# A helical minibinder against a bacterio-opsin activator HTH domain protein

The starting design is a 64-residue minibinder whose two helices lie against a bacterio-opsin activator HTH domain protein from Halobacteria.

Target: MTEDTAADRESTTRDLYVVFEVDPSPESDCPLGDFDGRVDEIRQQFAGDDCHTDTTVQTSDCDCEPDSDCTEVVHTTSAVDESCPCTVFGEFGCVPELSAVTDERMVLETYLPDRDRLSELVDALKAVADGLRLRQLKRIDNGTTERGRHTATLDLFEVTEKQREAVTKAIGAGYYESPRETSLGELATDLDISKSALTQRLNSVESKLATAAFAEASADG

Starting design: MREYIERLSREYFELRGELVRLRDEAIKAGDDEREDEVTDMKIQALKMALEQVEIIKEINRALQ

Predicted structure:
Amino acid sequence: MTEDTAADRESTTRDLYVVFEVDPSPESDCPLGDFDGRVDEIRQQFAGDDCHTDTTVQTSDCDCEPDSDCTEVVHTTSAVDESCPCTVFGEFGCVPELSAVTDERMVLETYLPDRDRLSELVDALKAVADGLRLRQLKRIDNGTTERGRHTATLDLFEVTEKQREAVTKAIGAGYYESPRETSLGELATDLDISKSALTQRLNSVESKLATAAFAEASADG
Amino acid sequence: MREYIERLSREYFELRGELVRLRDEAIKAGDDEREDEVTDMKIQALKMALEQVEIIKEINRALQ
């Protein structure tokens, strides 16, 4: 690495924000996919060949319901190499944020300077993953403050909140009862959305629920 | 036991994928009766998968 001087050390802006969904290789063994609760936050740092994380997890007390959700911050250390999707970003000068993880999916966010770097990053992620989907791509208006970036992040969270609203309404309306007490049409009308939007929201939550359940059952134990 | 759970997961998600496809087709066709039938199948498949998981968790806890 060449010497840095004050003239060579400059901050640059990032023009793109991207969200990837990554299907890790079946041989991948990321311990973060094994949490038995709702992951609220993942803070990740790489040091040499190690990945250090502090993960904030919300769990119900097991069979005790003394009116408290348990909040734990769990530190995990695991050995990683270039096959881990999270380690790929540094090779391109990108700072990754792992915003969600299961045993089948990783959601990784980053900022990029331009589309050429995006193309390089996509190729590298494809080399280590069984599947890769670009979930969101947003051009950042650097003529404004961080509001543009926060607005893009808020839109992503709003879709997540809409998924929560849909499944909550479905539960309350008896959609999951046997026999079922409402229809997709009735539920979509109650939510003032199309059936297509409703199924997309419910399918996503149901998939996440099943993924988490199977991951929990497969924990060594 | 891990291999058994992985097989159950694969089988559930394969079934789920087909049921999603079938329901989308019913919605596109305006076939409300078929839509309801597939919706019930999807809910039943999910419930069965979750029940299997709970049984396995109970067995694992008893073996701990």
């Amino acid at each position: 690495m060449t010497e840095d001087t004050a003239a060579d050390r400059e901050s640059t802006t990032r023009d793109l924000y991207v969200v990837f969904e990554v299907d890790p290789s079946p041989e991948s063994d990321c311990p973060l996919g094994d949490f038995d609760g709702r992951v609220d936050e993942i803070r990740q740092q790489f040091a040499g060949d190690d990945c250090h994380t502090d993960t904030t997890v919300q769990t119900s007390d097991c069979d005790c319901e003394p009116d408290s959700d348990c909040t734990e911050v769990v530190h995990t250390t695991s050995a990683v190499d270039e096959s881990c999707p999270c380690t790929v970003f540094g090779e391109f000068g990108c700072v990754p944020e792992l915003s969600a993880v299961t045993d089948e999916r990783m959601v990784l966010e980053t900022y990029l300077p331009d589309r050429d770097r995006l193309s390089e990053l996509v190729d590298a992620l494809k080399a280590v993953a069984d599947g890769l989907r670009l979930r969101q791509l947003k051009r950042i208006d650097n003529g404004t403050t961080e509001r543009g970036r926060h607005t893009a992040t808020l839109d992503l969270f709003e879709v997540t909140e809409k998924q929560r609203e849909a499944v909550t309404k479905a539960i309350g309306a008896g959609y999951y009862e046997s026999p079922r007490e409402t229809s997709l049409g009735e539920l979509a009308t109650d939510l003032d959305i199309s059936k297509s939007a409703l199924t997309q929201r419910l399918n996503s939550v149901e998939s996440k629920l099943a993924t988490a359940a199977f991951a929990e059952a497969s924990a060594d134990g | 036991m891990r291999e058994y759970i992985e097989r159950l997961s694969r089988e559930y998600f394969e079934l789920r994928g087909e049921l999603v496809r079938l329901r989308d087709e019913a919605i596109k066709a305006g076939d409300d009766e078929r839509e309801d039938e597939v919706t019930d199948m999807k809910i039943q498949a999910l419930k069965m998968a979750l029940e299997q998981v709970e049984i396995i968790k109970e067995i694992n806890r008893a073996l701990q």

The binder's first helix sets Tyr12 and Phe13 against target Ala210 and Phe214. Its second runs from target Lys195 and Arg180, past Tyr175 and Tyr176, to Glu216. Below, residues numbered up to 64 are the binder's and those above 100 are the target's. Each step mutates the parent, the best design so far. All structures and outcomes are computed, and no binding has been measured.

## Isoleucine 27 to glutamine, arginine 61 to tyrosine

This pair is inferior to the parent by the score. Gln27 trades isoleucine's packing on Lys195 for a hydrogen bond to Thr199, and Arg16 stops packing on Asn203. Position 61 has no stable contact either way. The new bond may not repay the lost packing.

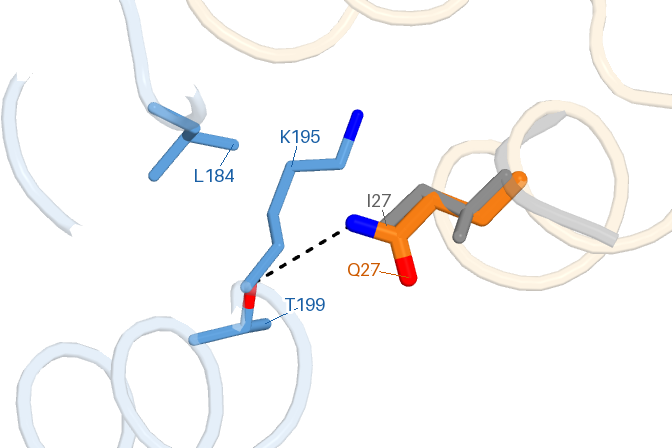
Isoleucine 27 to glutamine near Leu184, Lys195 and Thr199, with the old side chain gray, the new one orange and target residues blue. These views use one predicted model apiece and draw its polar contacts as dashes; a bond that most other predictions lack is treated as absent in the text.

## Aspartate 36 to tryptophan, isoleucine 43 to methionine

The variant is far inferior by the score and cannot be placed reliably on the target. In the parent, Asp36 holds Arg180 by a salt bridge and a backbone hydrogen bond, while Ile43 rests on Tyr175 and Tyr176. Tryptophan may crowd this loop, or flexible methionine may fit it poorly.

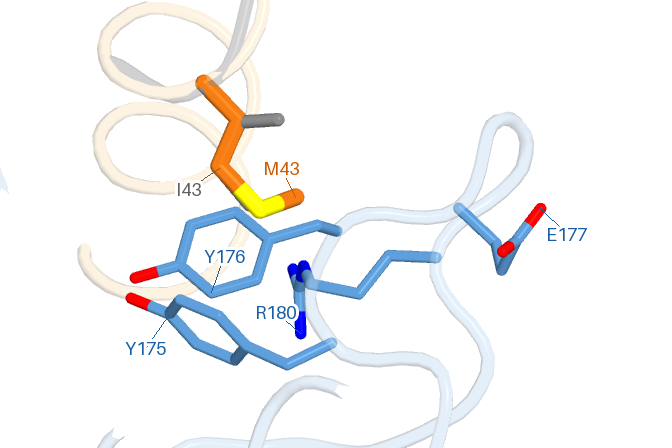
Isoleucine 43 to methionine, overlaid on the parent's pose near Tyr175, Tyr176 and Arg180.

## Arginine 2 to phenylalanine, leucine 46 to glutamate

By the score, the result is far inferior, and its pose is uncertain. Arg2 has no lasting contact in the parent, whereas Leu46 packs against Glu206. Putting one carboxylate beside another is the likelier problem.

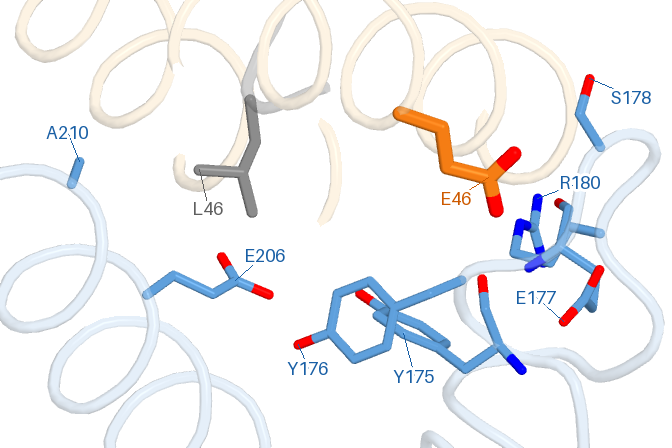
Leucine 46 to glutamate, overlaid on the parent's pose near Glu206 and Ala210.

## Tyrosine 12 to aspartate, phenylalanine 13 to aspartate

These mutations give a far inferior design by the score, with no dependable placement. Both original rings cover Ala210 and Phe214, and Phe13 also reaches Ser207 and Thr211. Short, charged aspartates probably cannot cover this largely nonpolar patch, and are costly to bury.

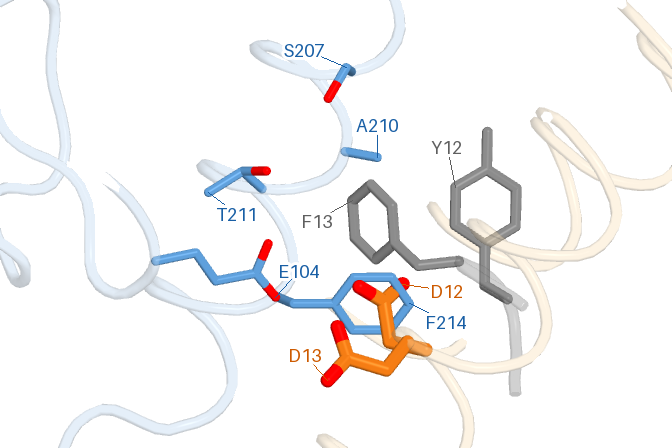
Tyrosine 12 and phenylalanine 13 to aspartate, overlaid on the parent's pose near Ala210, Thr211 and Phe214.

## Arginine 16 to tryptophan, lysine 57 to methionine

The pair is superior by the score and becomes the parent. Trp16 gives up arginine's hydrogen bond to the Asn203 backbone but still packs on Asn203 and Ser207. Met57 loses the salt bridge to Glu216, yet lies against both Glu216 and Ala217. Elsewhere, Ile5 reaches Phe214 and Arg2 bonds to the Ser218 backbone. Nonpolar coverage seems to outweigh the lost polar bonds, though neither mutation is tested alone.

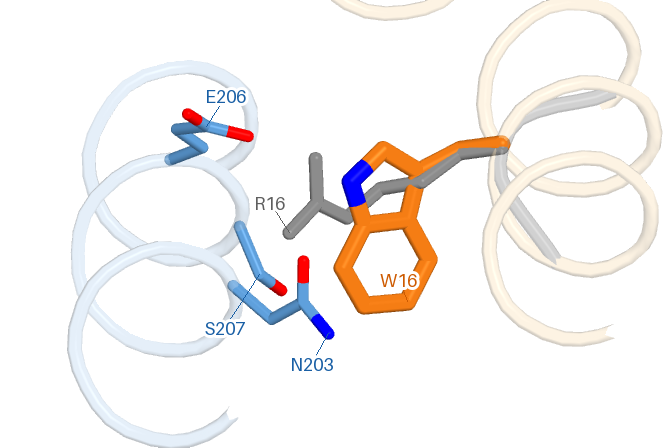
Arginine 16 to tryptophan beside Asn203, Glu206 and Ser207.

## Lysine 47 to leucine, alanine 49 to glutamine

Against the new parent, this variant is inferior by the score. Leucine cannot make Lys47's hydrogen bonds to Ser178 and the Tyr176 backbone, and touches His150 instead. Gln49 meets Phe214 as alanine does. Trp16 adds contact with Glu206, while Arg2 loses its bond to Ser218. Releasing the loop plausibly explains the decline.

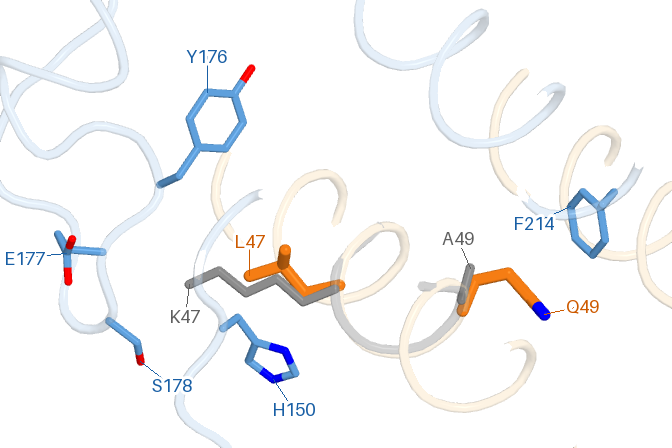
Lysine 47 to leucine and alanine 49 to glutamine, with His150, Tyr176, Ser178 and Phe214.

## Arginine 2 to leucine, leucine 50 to alanine

The score ranks this design inferior. Leu2 still touches Ser218 but lacks the hydrogen bond, and Ala50 falls short of Leu209, which leucine reaches. Ile5 also leaves Phe214 and Leu46 leaves Glu206, suggesting a looser fit along the target helix.

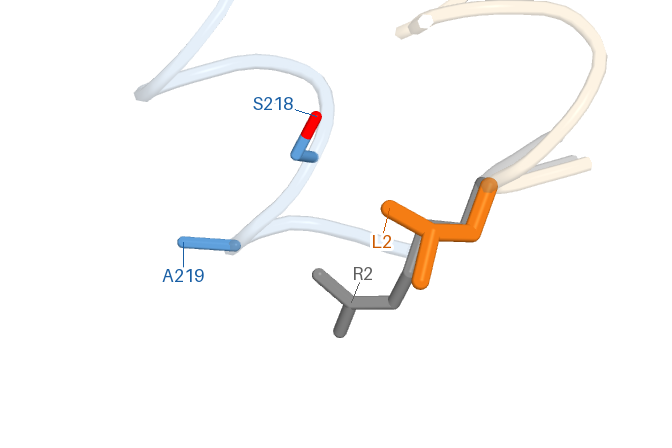
Arginine 2 to leucine beside Ser218 and Ala219.

## Serine 9 to alanine, aspartate 36 to glycine

This combination is far superior by the score and is carried forward. Ala9 packs on Phe214 as serine does, without bringing a hydroxyl to the ring. Gly36 gives up the salt bridge to Arg180 but keeps the backbone hydrogen bond. Arg23 moves its packing from Leu184 to Thr199, Glu35 stops packing on Lys195, and Met48 gains Arg139 and Asp141.

The new parent also engages the target strand from Leu134 to Arg139, as well as Arg115. Smaller side chains may let the binder settle more closely, but the credit cannot be divided between them.

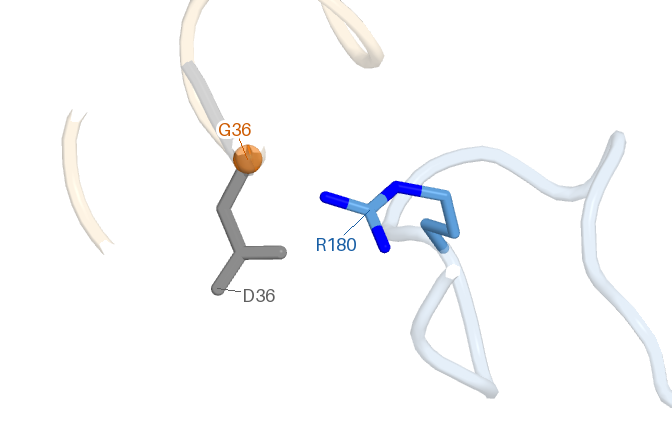
Aspartate 36 to glycine beside Arg180.

## Glutamate 51 to arginine, arginine 61 to tyrosine

By the score, the variant is far inferior. In this parent, Glu51 pairs with Arg139 and Arg61 with Asp220, and neither replacement holds a contact. Arg51 may also be repelled by Arg139. The binder shifts, bringing Ala49 onto Phe214 and Val53 onto Ala217 but pulling Met1 and Tyr4 off the strand.

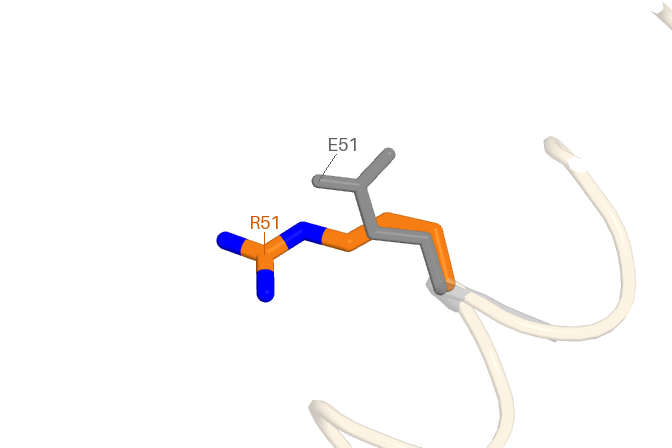
Glutamate 51 to arginine, with no target residue close enough to be drawn.

## Isoleucine 56 to tyrosine, methionine 57 to asparagine

The outcome is far inferior by the score. Tyr56 meets Ala217 in place of isoleucine's partner, Leu137. Asn57 only grazes Ala217, where methionine covers both it and Glu216. Tyr4 loses Gln136, and Met48 loses Arg139 and Asp141. The bulky ring and short amide both appear to fit less well than the aliphatic chains.

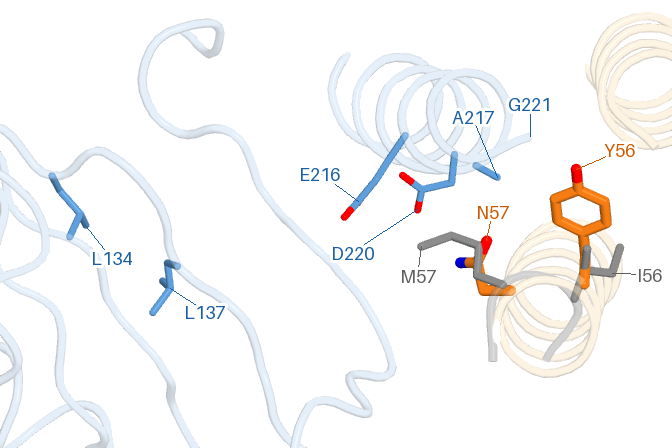
Isoleucine 56 to tyrosine and methionine 57 to asparagine, with Leu137, Glu216 and Ala217.

## Isoleucine 43 to valine, glutamate 54 to asparagine

Together these are far inferior by the score. The shorter Val43 keeps Tyr176 but loses Tyr175, and neutral Asn54 forfeits glutamate's salt bridge to Arg115. The pose moves, and Met1 and Tyr4 leave the strand. Either local loss could be responsible.

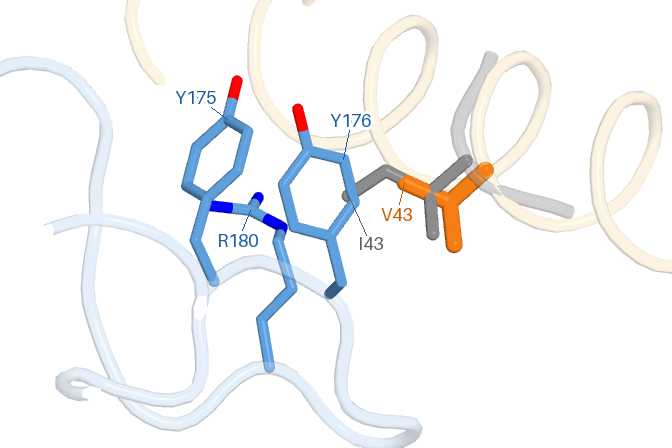
Isoleucine 43 to valine near Tyr175, Tyr176 and Arg180.

## Isoleucine 43 to leucine, glutamate 54 to tryptophan

This design is also far inferior by the score. Leu43 keeps both tyrosines and adds Arg180, while Trp54 abandons Arg115 for His150. Again the binder shifts and Met1 and Tyr4 detach. Since the loop stays covered, the missing Glu54 salt bridge is a plausible cause shared with the previous step.

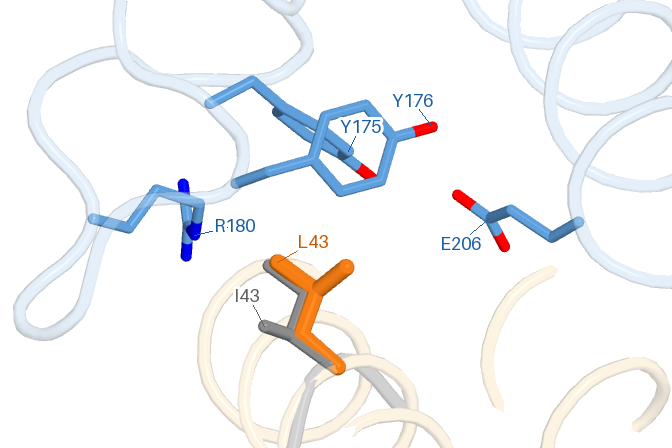
Isoleucine 43 to leucine among Tyr175, Tyr176, Arg180 and Glu206.

## Arginine 23 to leucine, glycine 36 to aspartate

The score places this pair as far inferior. Leu23 packs on Leu184 but cannot reproduce arginine's hydrogen bonds to Tyr175 and Asn203. Asp36 restores the Arg180 salt bridge. In the shifted pose, Glu35 packs on Lys195 and Ala49 on Phe214, while Met1 and Tyr4 lose the strand. This fits a benefit from glycine, although losing Arg23 could equally explain it.

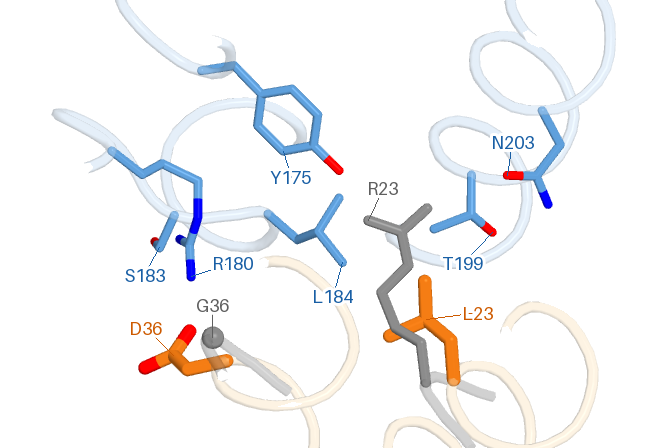
Arginine 23 to leucine and glycine 36 to aspartate, with Tyr175, Arg180, Leu184 and Asn203.

## Isoleucine 43 to valine, glutamine 52 to methionine

The variant proves far inferior by the score, and its position on the target is unresolved. The parent's Gln52 lies along Leu137, Lys138 and Arg139 and hydrogen-bonds to the Arg139 backbone. Methionine lacks the amide for that bond, and valine probably weakens the tyrosine packing too.

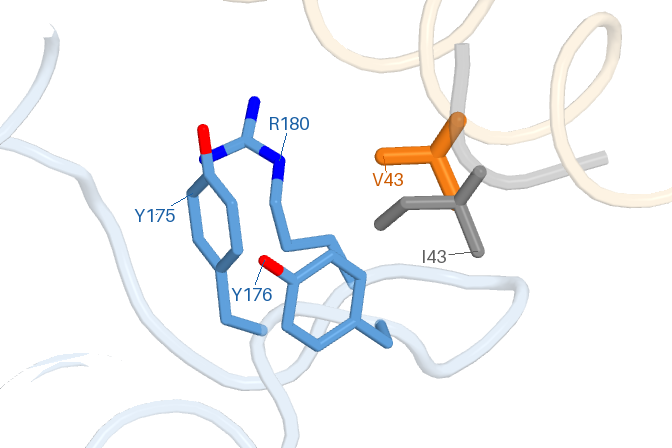
Isoleucine 43 to valine, overlaid on the parent's pose near Tyr175, Tyr176 and Arg180.

## Tyrosine 4 to alanine, lysine 42 to asparagine

By the score, this pair is far inferior. Ala4 loses tyrosine's packing on Gln136 and hydrogen bond to the Leu137 backbone. Asn42 offers a hydrogen bond to Glu206, where lysine forms a salt bridge and also bonds to Asn203. Leu8 gains Phe214 and Val20 gains Asn203, but Met48 loses Asp141 and Gln52 stops packing on Lys138 and Arg139, suggesting a weaker hold on the strand.

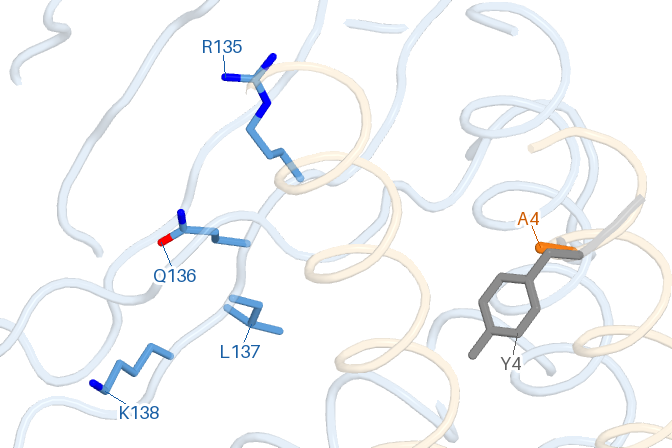
Tyrosine 4 to alanine beside Arg135, Gln136, Leu137 and Lys138.

## What the predictions favor on this target

The best design carries serine 9 to alanine, arginine 16 to tryptophan, aspartate 36 to glycine and lysine 57 to methionine. It is far superior to the start by the score, with a confidently predicted interface.

Final design: MREYIERLAREYFELWGELVRLRDEAIKAGDDEREGEVTDMKIQALKMALEQVEIIMEINRALQ

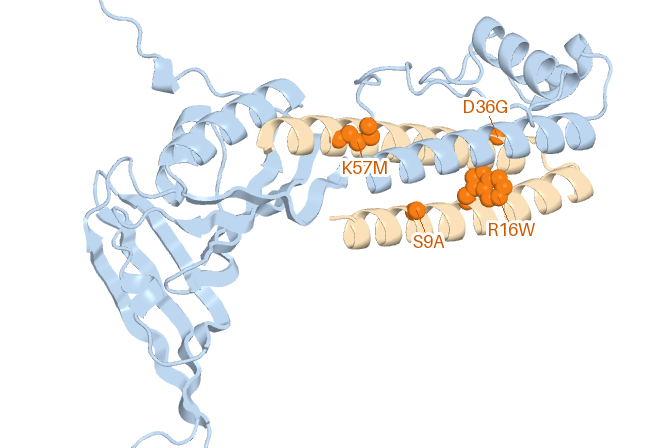
The final complex, with the target pale blue, the binder pale orange and the side chains that differ from the start as orange spheres.

Because mutations come in pairs, preferences at single positions are inferences. Along the target helix from Asn203 to Ala217, the predictions favor nonpolar coverage: aromatics at binder positions 12, 13 and 16, alanine at 9, leucines at 46 and 50, and methionine at 57. Arg23 and Lys42 add polar bonds there. At the Tyr175 to Arg180 loop, they favor glycine at 36, isoleucine at 43 and a hydrogen-bonding lysine at 47.

The target strand appears to need side chains that bond to its backbone, Tyr4 and Gln52, with aliphatic Ile56 on Leu137. Complementary charges complete the modelled interface: Glu51 with Arg139, Glu54 with Arg115 and Arg61 with Asp220.

The predictions disfavor acids facing Phe214 or Glu206, a positive charge facing Arg139, bulk at 36, and shorter side chains at 4, 50 or 57. An added contact is a poor trade when the binder loses the strand in making it.